# Editing a Minibinder Against a Bacterial Alpha/Beta Hydrolase

The binder covers a mostly helical surface of a bacterial alpha/beta hydrolase, where nonpolar side chains lie among glutamines, threonines and an aspartate. All structures and binding effects described here are computed, not measured.

Target sequence: MTVVLVHGNPETDAIWDPLVDRLGRDDVVRLSPPGFGAPLPDDFPATAPAYRDWLTAEVAAMGGPVDLVGHDWGGGHVMGLVMTRPDLVRSWVCDILGSFDPEYVWHDLAQLWQTPGTGEAVVAQMFGGTLDDRATGLTALGIPDSTARSIASGQGPEMGRALLALYRSAPNTAMAETGRRLPSAAARPGLAILATEDGYVGTPEMHRRSAALAGARVEVLDGLGHWWMLQDPDRAAEVLGRFWDSLD

Starting binder: MDLTKEEAREIFDEALEEYVESNPDVDPRVIELLERIVDKALERDRSDPRFFFIVDFLEEQARKK

This is the structural model for those sequences.
Amino acid sequence: MTVVLVHGNPETDAIWDPLVDRLGRDDVVRLSPPGFGAPLPDDFPATAPAYRDWLTAEVAAMGGPVDLVGHDWGGGHVMGLVMTRPDLVRSWVCDILGSFDPEYVWHDLAQLWQTPGTGEAVVAQMFGGTLDDRATGLTALGIPDSTARSIASGQGPEMGRALLALYRSAPNTAMAETGRRLPSAAARPGLAILATEDGYVGTPEMHRRSAALAGARVEVLDGLGHWWMLQDPDRAAEVLGRFWDSLD
Amino acid sequence: MDLTKEEAREIFDEALEEYVESNPDVDPRVIELLERIVDKALERDRSDPRFFFIVDFLEEQARKK
């Protein structure tokens, strides 16, 4: 069964390298959303619905149901696919289910991005500077040096434009609308990752409520943060392997 | 180097003041967001990269005016 990994913002598929090594599978596909480590076509609007349609087309071209793993906005794209084309999905994993809770409020940095004028200035600075400047910031967040440099090399003005379009397409009203559709994701087996140190994507209670609506199991990654796959790749591989084995 | 929490706060307050003076039309909500980001960063670690990013942002925006 093909495993499809979808990363988020502000990353590239390099975040998956240690996990892929630990999985030891030859049937793993890593997809990069347009503008996030892949070219941003001029006619791609970079909205949440456009990314869902993009992911749907990519998976449909693979010919069969797949096991999806979505991290960050990749989780949002995965949920969009699962809710609209469950026939393409054997199972799904998402680490941002808390962000779909009706009480979730976007974190402060996202609110800056969503603010016209200010958001443009912020992303120009985030993705400007030297590669070393960007890599140092990523390393300070706990990302290993080689991964940080790989991510930084994929950052630039295109990612800034895609980021702004995506976040502005997904105000809290849109996130809550997705949350109301979570029961439809129960059509396929799901795993909610609850990384206890991830402050971007809602409280543990928000994750648990959303997972219950989606009929998903909850895996608590105690002590791990937003990049749990980099912080403890052995544990990440064990958790995912156990989930997939349970689907016999 | 090694900043105390008080020294870091003073650096941020000065940068914010210059930014506001240079950008009198700035939405007050933006100021609230910047303050909350820095407050959380300094509670965790005075060398948190978000603190330095916000200070550099404020200084650059003030310089452009």

Helix 2 of the 65-residue binder lies against target D108, Q111, L112 and T118, while helix 3 meets target A121, V122, Q125, M126 and A140. Every residue numbered above 100 belongs to the target, and every edit is in the binder. Each variant is made from, and compared with, the current lead: the best design so far.

## 1. I37V

I37, in helix 2, rests against target D108 and L112. With I37V installed, the design is predicted to be a far inferior binder. Valine still meets D108 but no longer reaches L112. It is only one carbon smaller, which suggests that the nonpolar fit here is tight. The starting design remains the current lead.

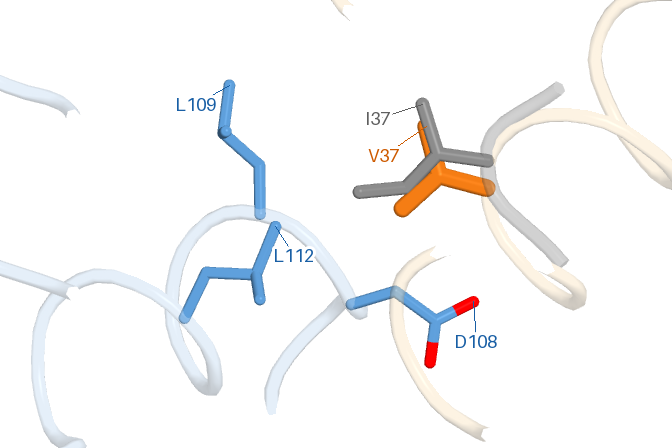
I37V beside target D108, L109 and L112, with the old side chain gray, the new one orange and target residues blue. The close-ups each come from a single predicted structure, whose polar contacts are dashed; a bond that most other predictions lack is treated as absent in the text.

## 2. R50M

R50, in helix 3, has no lasting contact with the target. R50M gives what is likely, by prediction, a better binder than the current lead. Methionine brushes target L109, A140 and L141, and these nonpolar neighbors probably suit it better than they suit a charged arginine. R50M is carried forward.

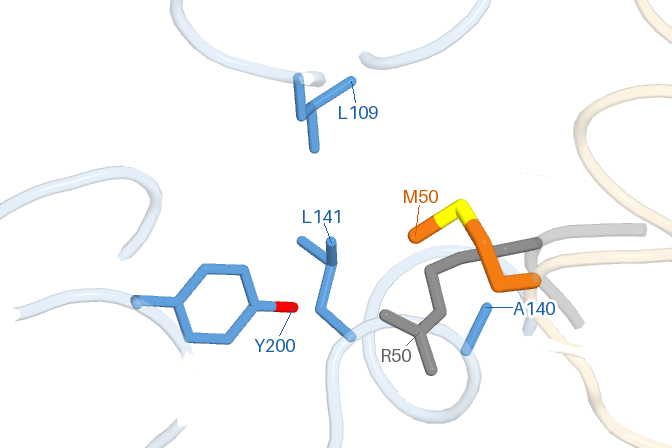
R50M with target L109, A140, L141 and Y200.

## 3. L34R

L34, in helix 2, leans on target L112. In the L34R variant, modelled recognition of the target is far poorer. No reliable bound arrangement emerges, so the new contacts are unknown. Plausibly, a charge is costly where two leucines used to meet. L34 stays.

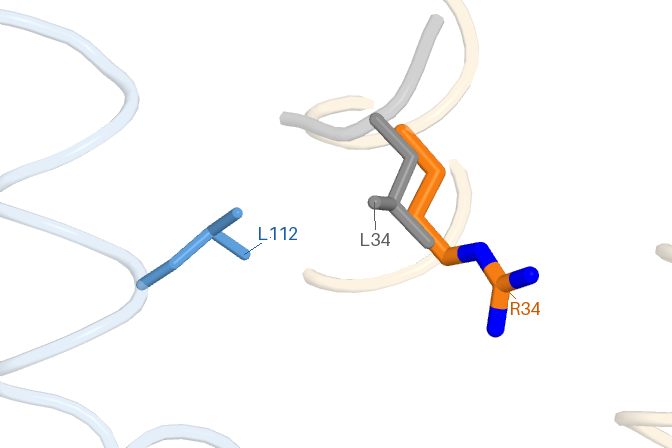
L34R laid onto the earlier design's pose, beside target L112.

## 4. D56Q

D56, in helix 3, grazes target Q125. In predicted binding, D56Q leaves the design on par with the current lead. Glutamine makes the same light contact, so the negative charge seems dispensable. The edit is not kept.

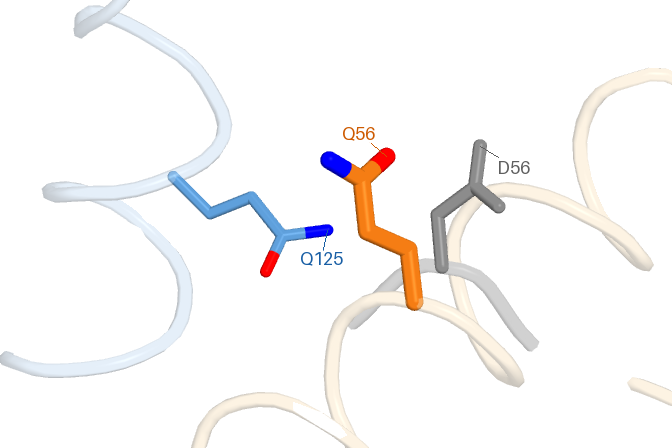
D56Q beside target Q125.

## 5. F53A

F53, in helix 3, lies against target Q125 and M126. With F53A, the computed association with the target deteriorates. Alanine loses both contacts and only skims target A140. A methyl group presumably cannot cover the surface that the ring did, and the edit is dropped.

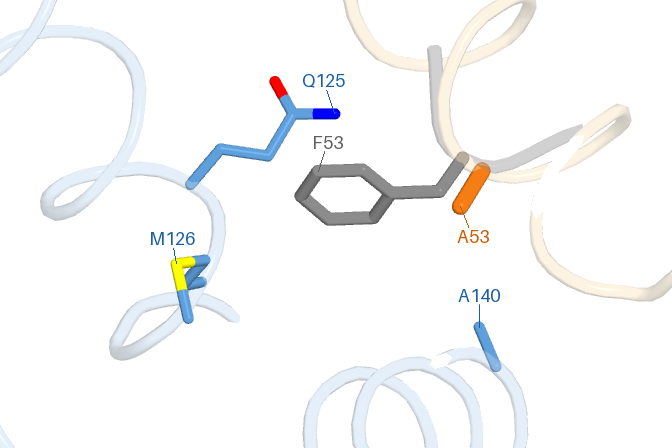
F53A with target Q125, M126 and A140.

## 6. S47T

S47 sits in the loop before helix 3, with no persistent target contact. With S47T installed, the design is expected to be an equivalent binder. Threonine finds no partner either, so its extra methyl group probably adds nothing to the interface. S47 stays.

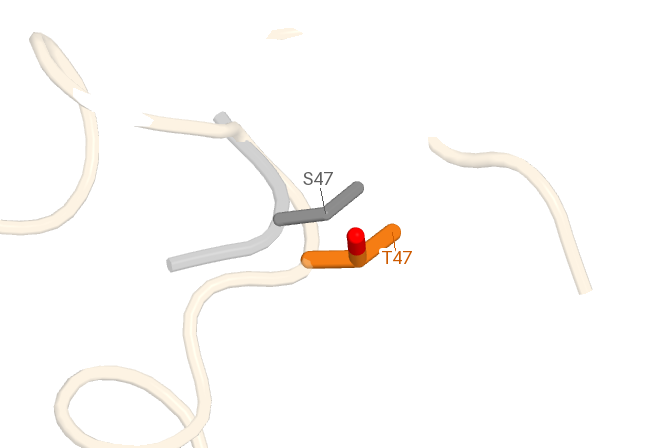
S47T, with no target residue close enough to draw.

## 7. F57N

F57, in helix 3, nestles against target A121, V122 and Q125. F57N gives a predicted binder far poorer than the current lead. The variant cannot be placed on the target with confidence. A small polar amide is probably a poor substitute for a broad ring over alanine and valine, and F57 is retained.

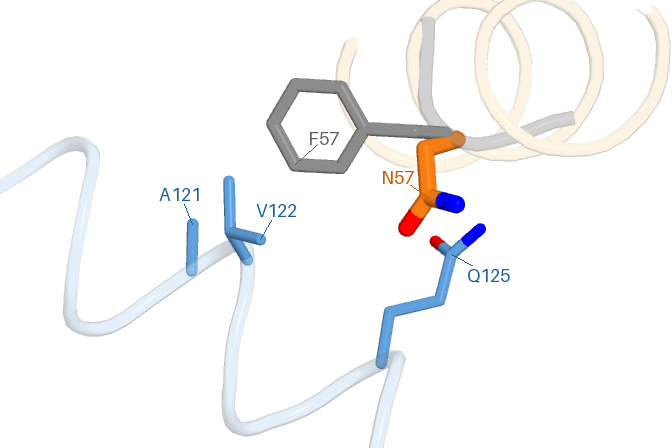
F57N laid onto the earlier design's pose, with target A121, V122 and Q125.

## 8. F53W

F53 still contacts target Q125 and M126 in the current lead. In the F53W variant, predicted recognition of the target is better. Tryptophan has the same partners, so their identity does not explain the gain. Its larger ring may cover them more fully, which would also fit the loss with alanine. F53W joins R50M in the current lead.

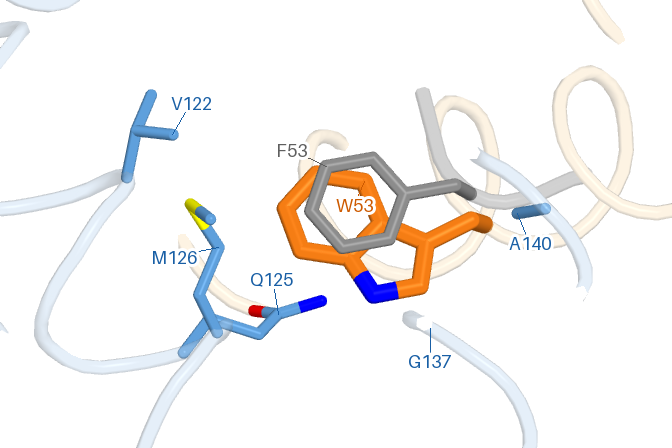
F53W with target V122, Q125, M126, G137 and A140.

## 9. D56H

In the new lead, D56 forms a hydrogen bond to target Q125. In computed binding, D56H puts the design level with the current lead. Histidine only grazes Q125, while binder W53 gains contact with target V122 and a backbone hydrogen bond to Q125. These changes may offset each other, or the original bond may matter little. D56 stays.

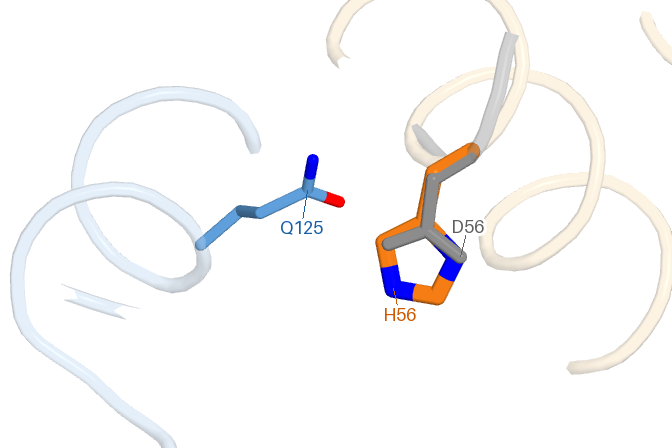
D56H beside target Q125.

## 10. F57N

F57 rests on target A121, V122 and Q125, now with W53 one helical turn away. With F57N, the modelled association deteriorates sharply. Again no trustworthy bound structure emerges, suggesting that the larger ring at 53 cannot make up for losing the one at 57. The edit is discarded.

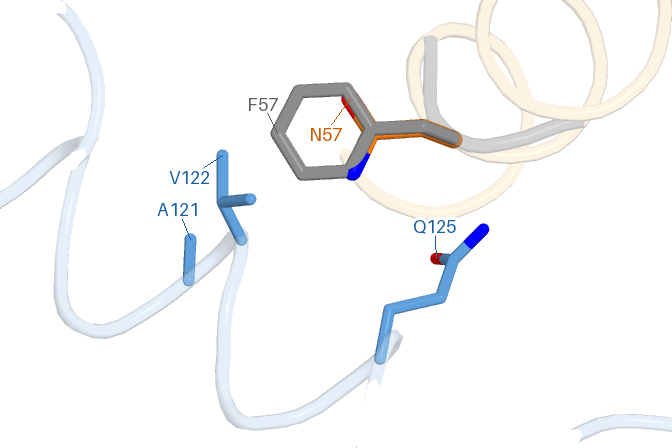
F57N overlaid on the earlier design's pose, near target A121, V122 and Q125.

## 11. F51A

F51, in helix 3, makes no sustained contact with the target. With F51A installed, the binder is predicted to be about as good. Alanine makes none either. Comparison with F53A suggests that a ring's value for binding depends on whether it meets the target. F51 stays.

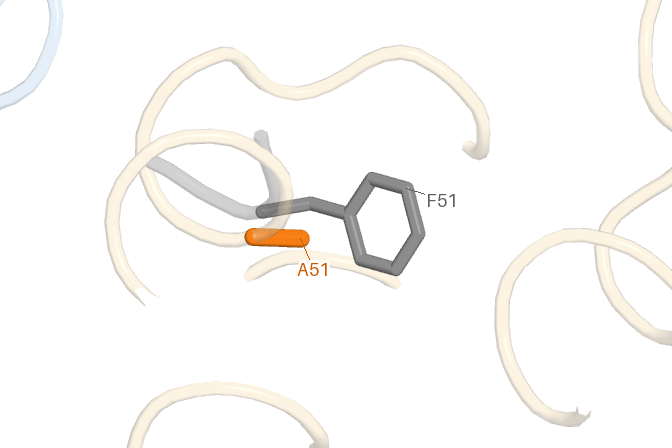
F51A, with no target residue near enough to show.

## 12. E59R

E59, also in helix 3, has no steady partner on the target. E59R yields a binder expected to match the current lead. Arginine likewise finds none, which may be why reversing the charge matters so little. The edit is not adopted.

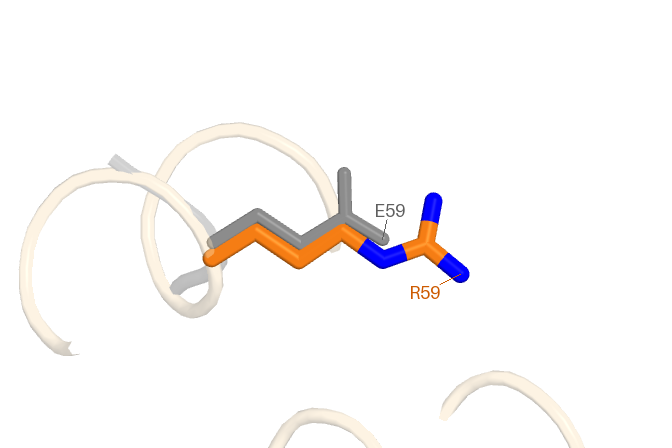
E59R, with no target residue within drawing range.

## 13. S47T

Loop residue S47 still lacks a stable target contact in the lead carrying W53. In the S47T variant, computed recognition is intact. Threonine again stays off the interface, consistent with its earlier result, and serine is retained.

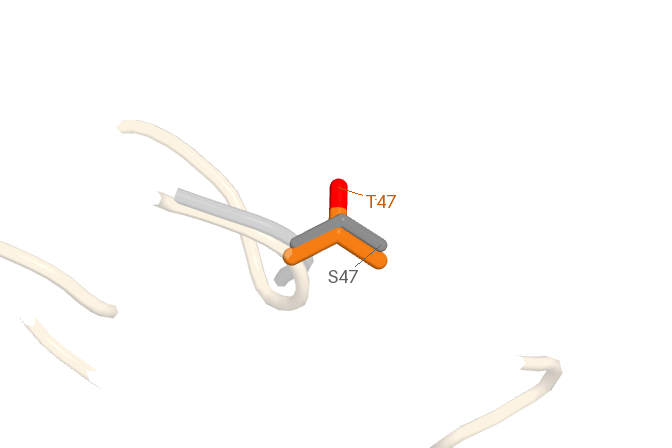
S47T, with no target residue near enough to appear.

## 14. K40R

K40, in helix 2, forms a salt bridge with target D108. For binding the target, K40R is predicted to be on par with the current lead. Arginine preserves the bridge, so either positive side chain appears to serve. K40 stays.

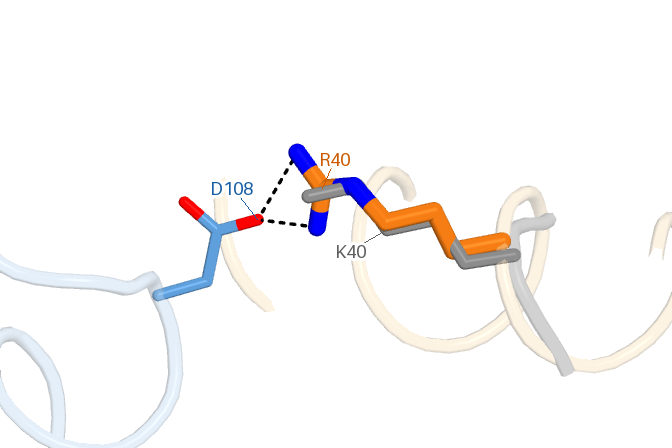
K40R beside target D108.

## 15. R36Y

R36, in helix 2, lies against target D108 and forms a salt bridge with it. With R36Y, the predicted association deteriorates greatly. Tyrosine still touches D108, but the bridge is gone and the binder shifts on the target. The charge pairing probably helps hold helix 2 in place, which a neutral ring would do less well. R36 is retained.

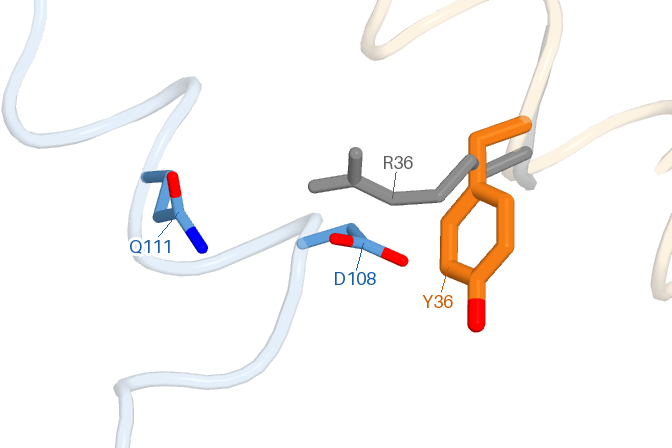
R36Y with target D108 and Q111.

## 16. D56N

D56 is hydrogen bonded to target Q125 in the current lead. With D56N installed, the design is modelled as an equivalent binder. Asparagine touches Q125 only lightly. Together with the glutamine and histidine variants, this suggests that neither the charge nor the hydrogen bond is essential. D56 stays.

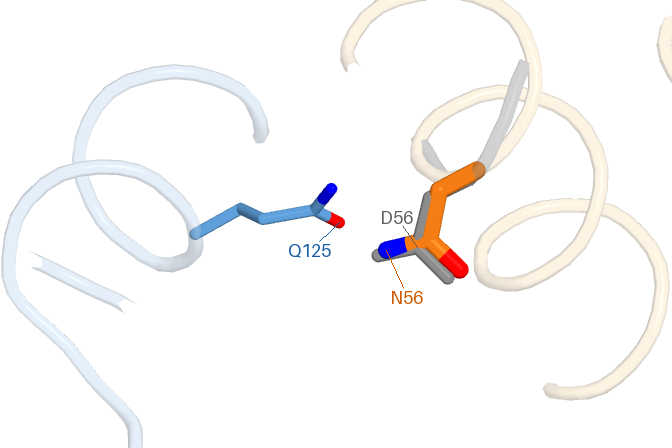
D56N beside target Q125.

## 17. K64L

K64, near the end of helix 3, has no regular contact with the target. K64L gives a binder predicted to be level with the current lead. Leucine gains no contact, so its nonpolar surface presumably goes unused in binding. The edit is left out.

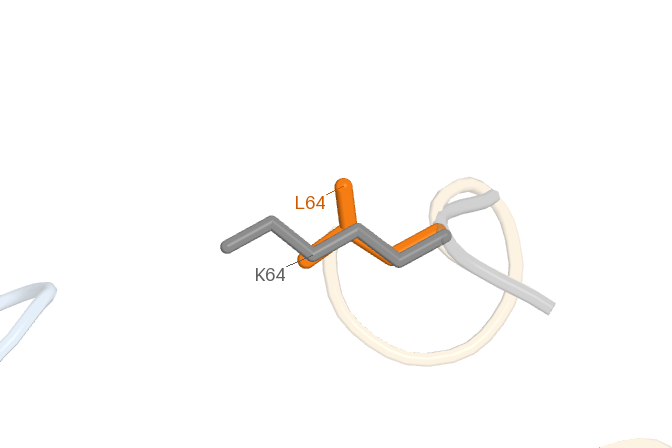
K64L, with no target residue close enough to show.

## 18. E60Y

E60, in helix 3, brushes target Q125. In the E60Y variant, modelled recognition is about unchanged. Tyrosine also just skims Q125, suggesting that this position is too peripheral for a ring to help. E60 stays.

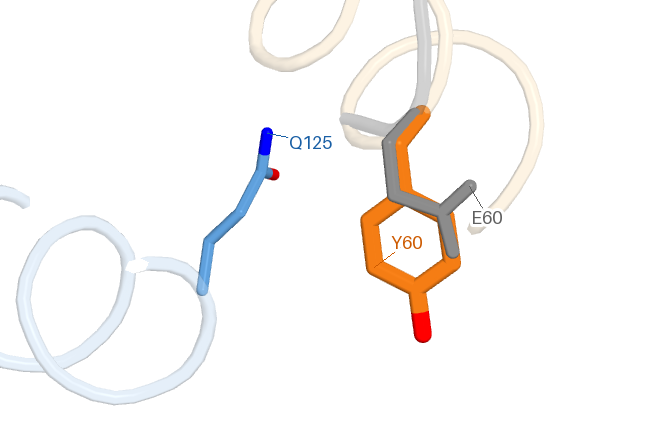
E60Y beside target Q125.

## The final design

The best design is R50M/F53W, from variant 8. It is predicted to bind far better than the starting design, and its interface is modelled with confidence.

Final binder: MDLTKEEAREIFDEALEEYVESNPDVDPRVIELLERIVDKALERDRSDPMFFWIVDFLEEQARKK

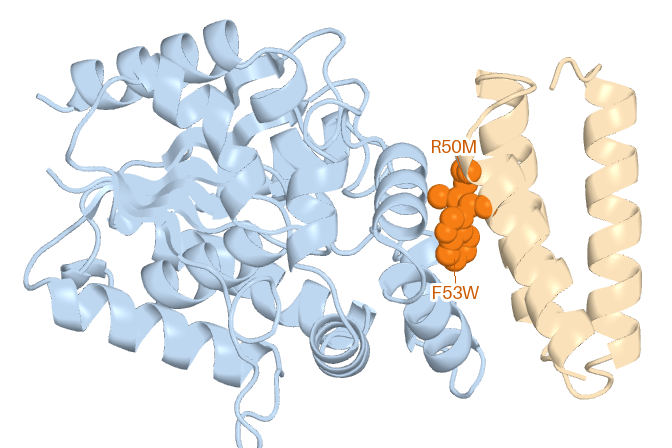
The whole final complex, with the target pale blue, the binder pale orange and the R50M/F53W side chains as orange spheres.

## What this target wants from a binder

On binder helix 2, the predictions favor positive charge facing target D108 and nonpolar side chains facing target L112. R36 and K40 both form salt bridges with D108, and position 40 accepts either lysine or arginine. I37 supplies the reach to L112. Leucine is also favored over arginine at 34, although L34 is not among the firm contacts of the final model. Binder V30 and L33 sit in the interface too, but neither is tested by an edit.

On helix 3, the predictions favor large, mostly nonpolar side chains. In the final model, M50 settles against target A140 and L141, next to the untested P49. W53 covers target Q125 and M126, and F57 covers A121, V122 and Q125. The edits tried at binder positions 47, 51, 56, 59, 60 and 64 make little predicted difference.

The changes to avoid, according to the predictions, are shortening I37, placing a charge at 34, giving up the salt bridge at 36, and replacing the rings at 53 or 57 with small side chains.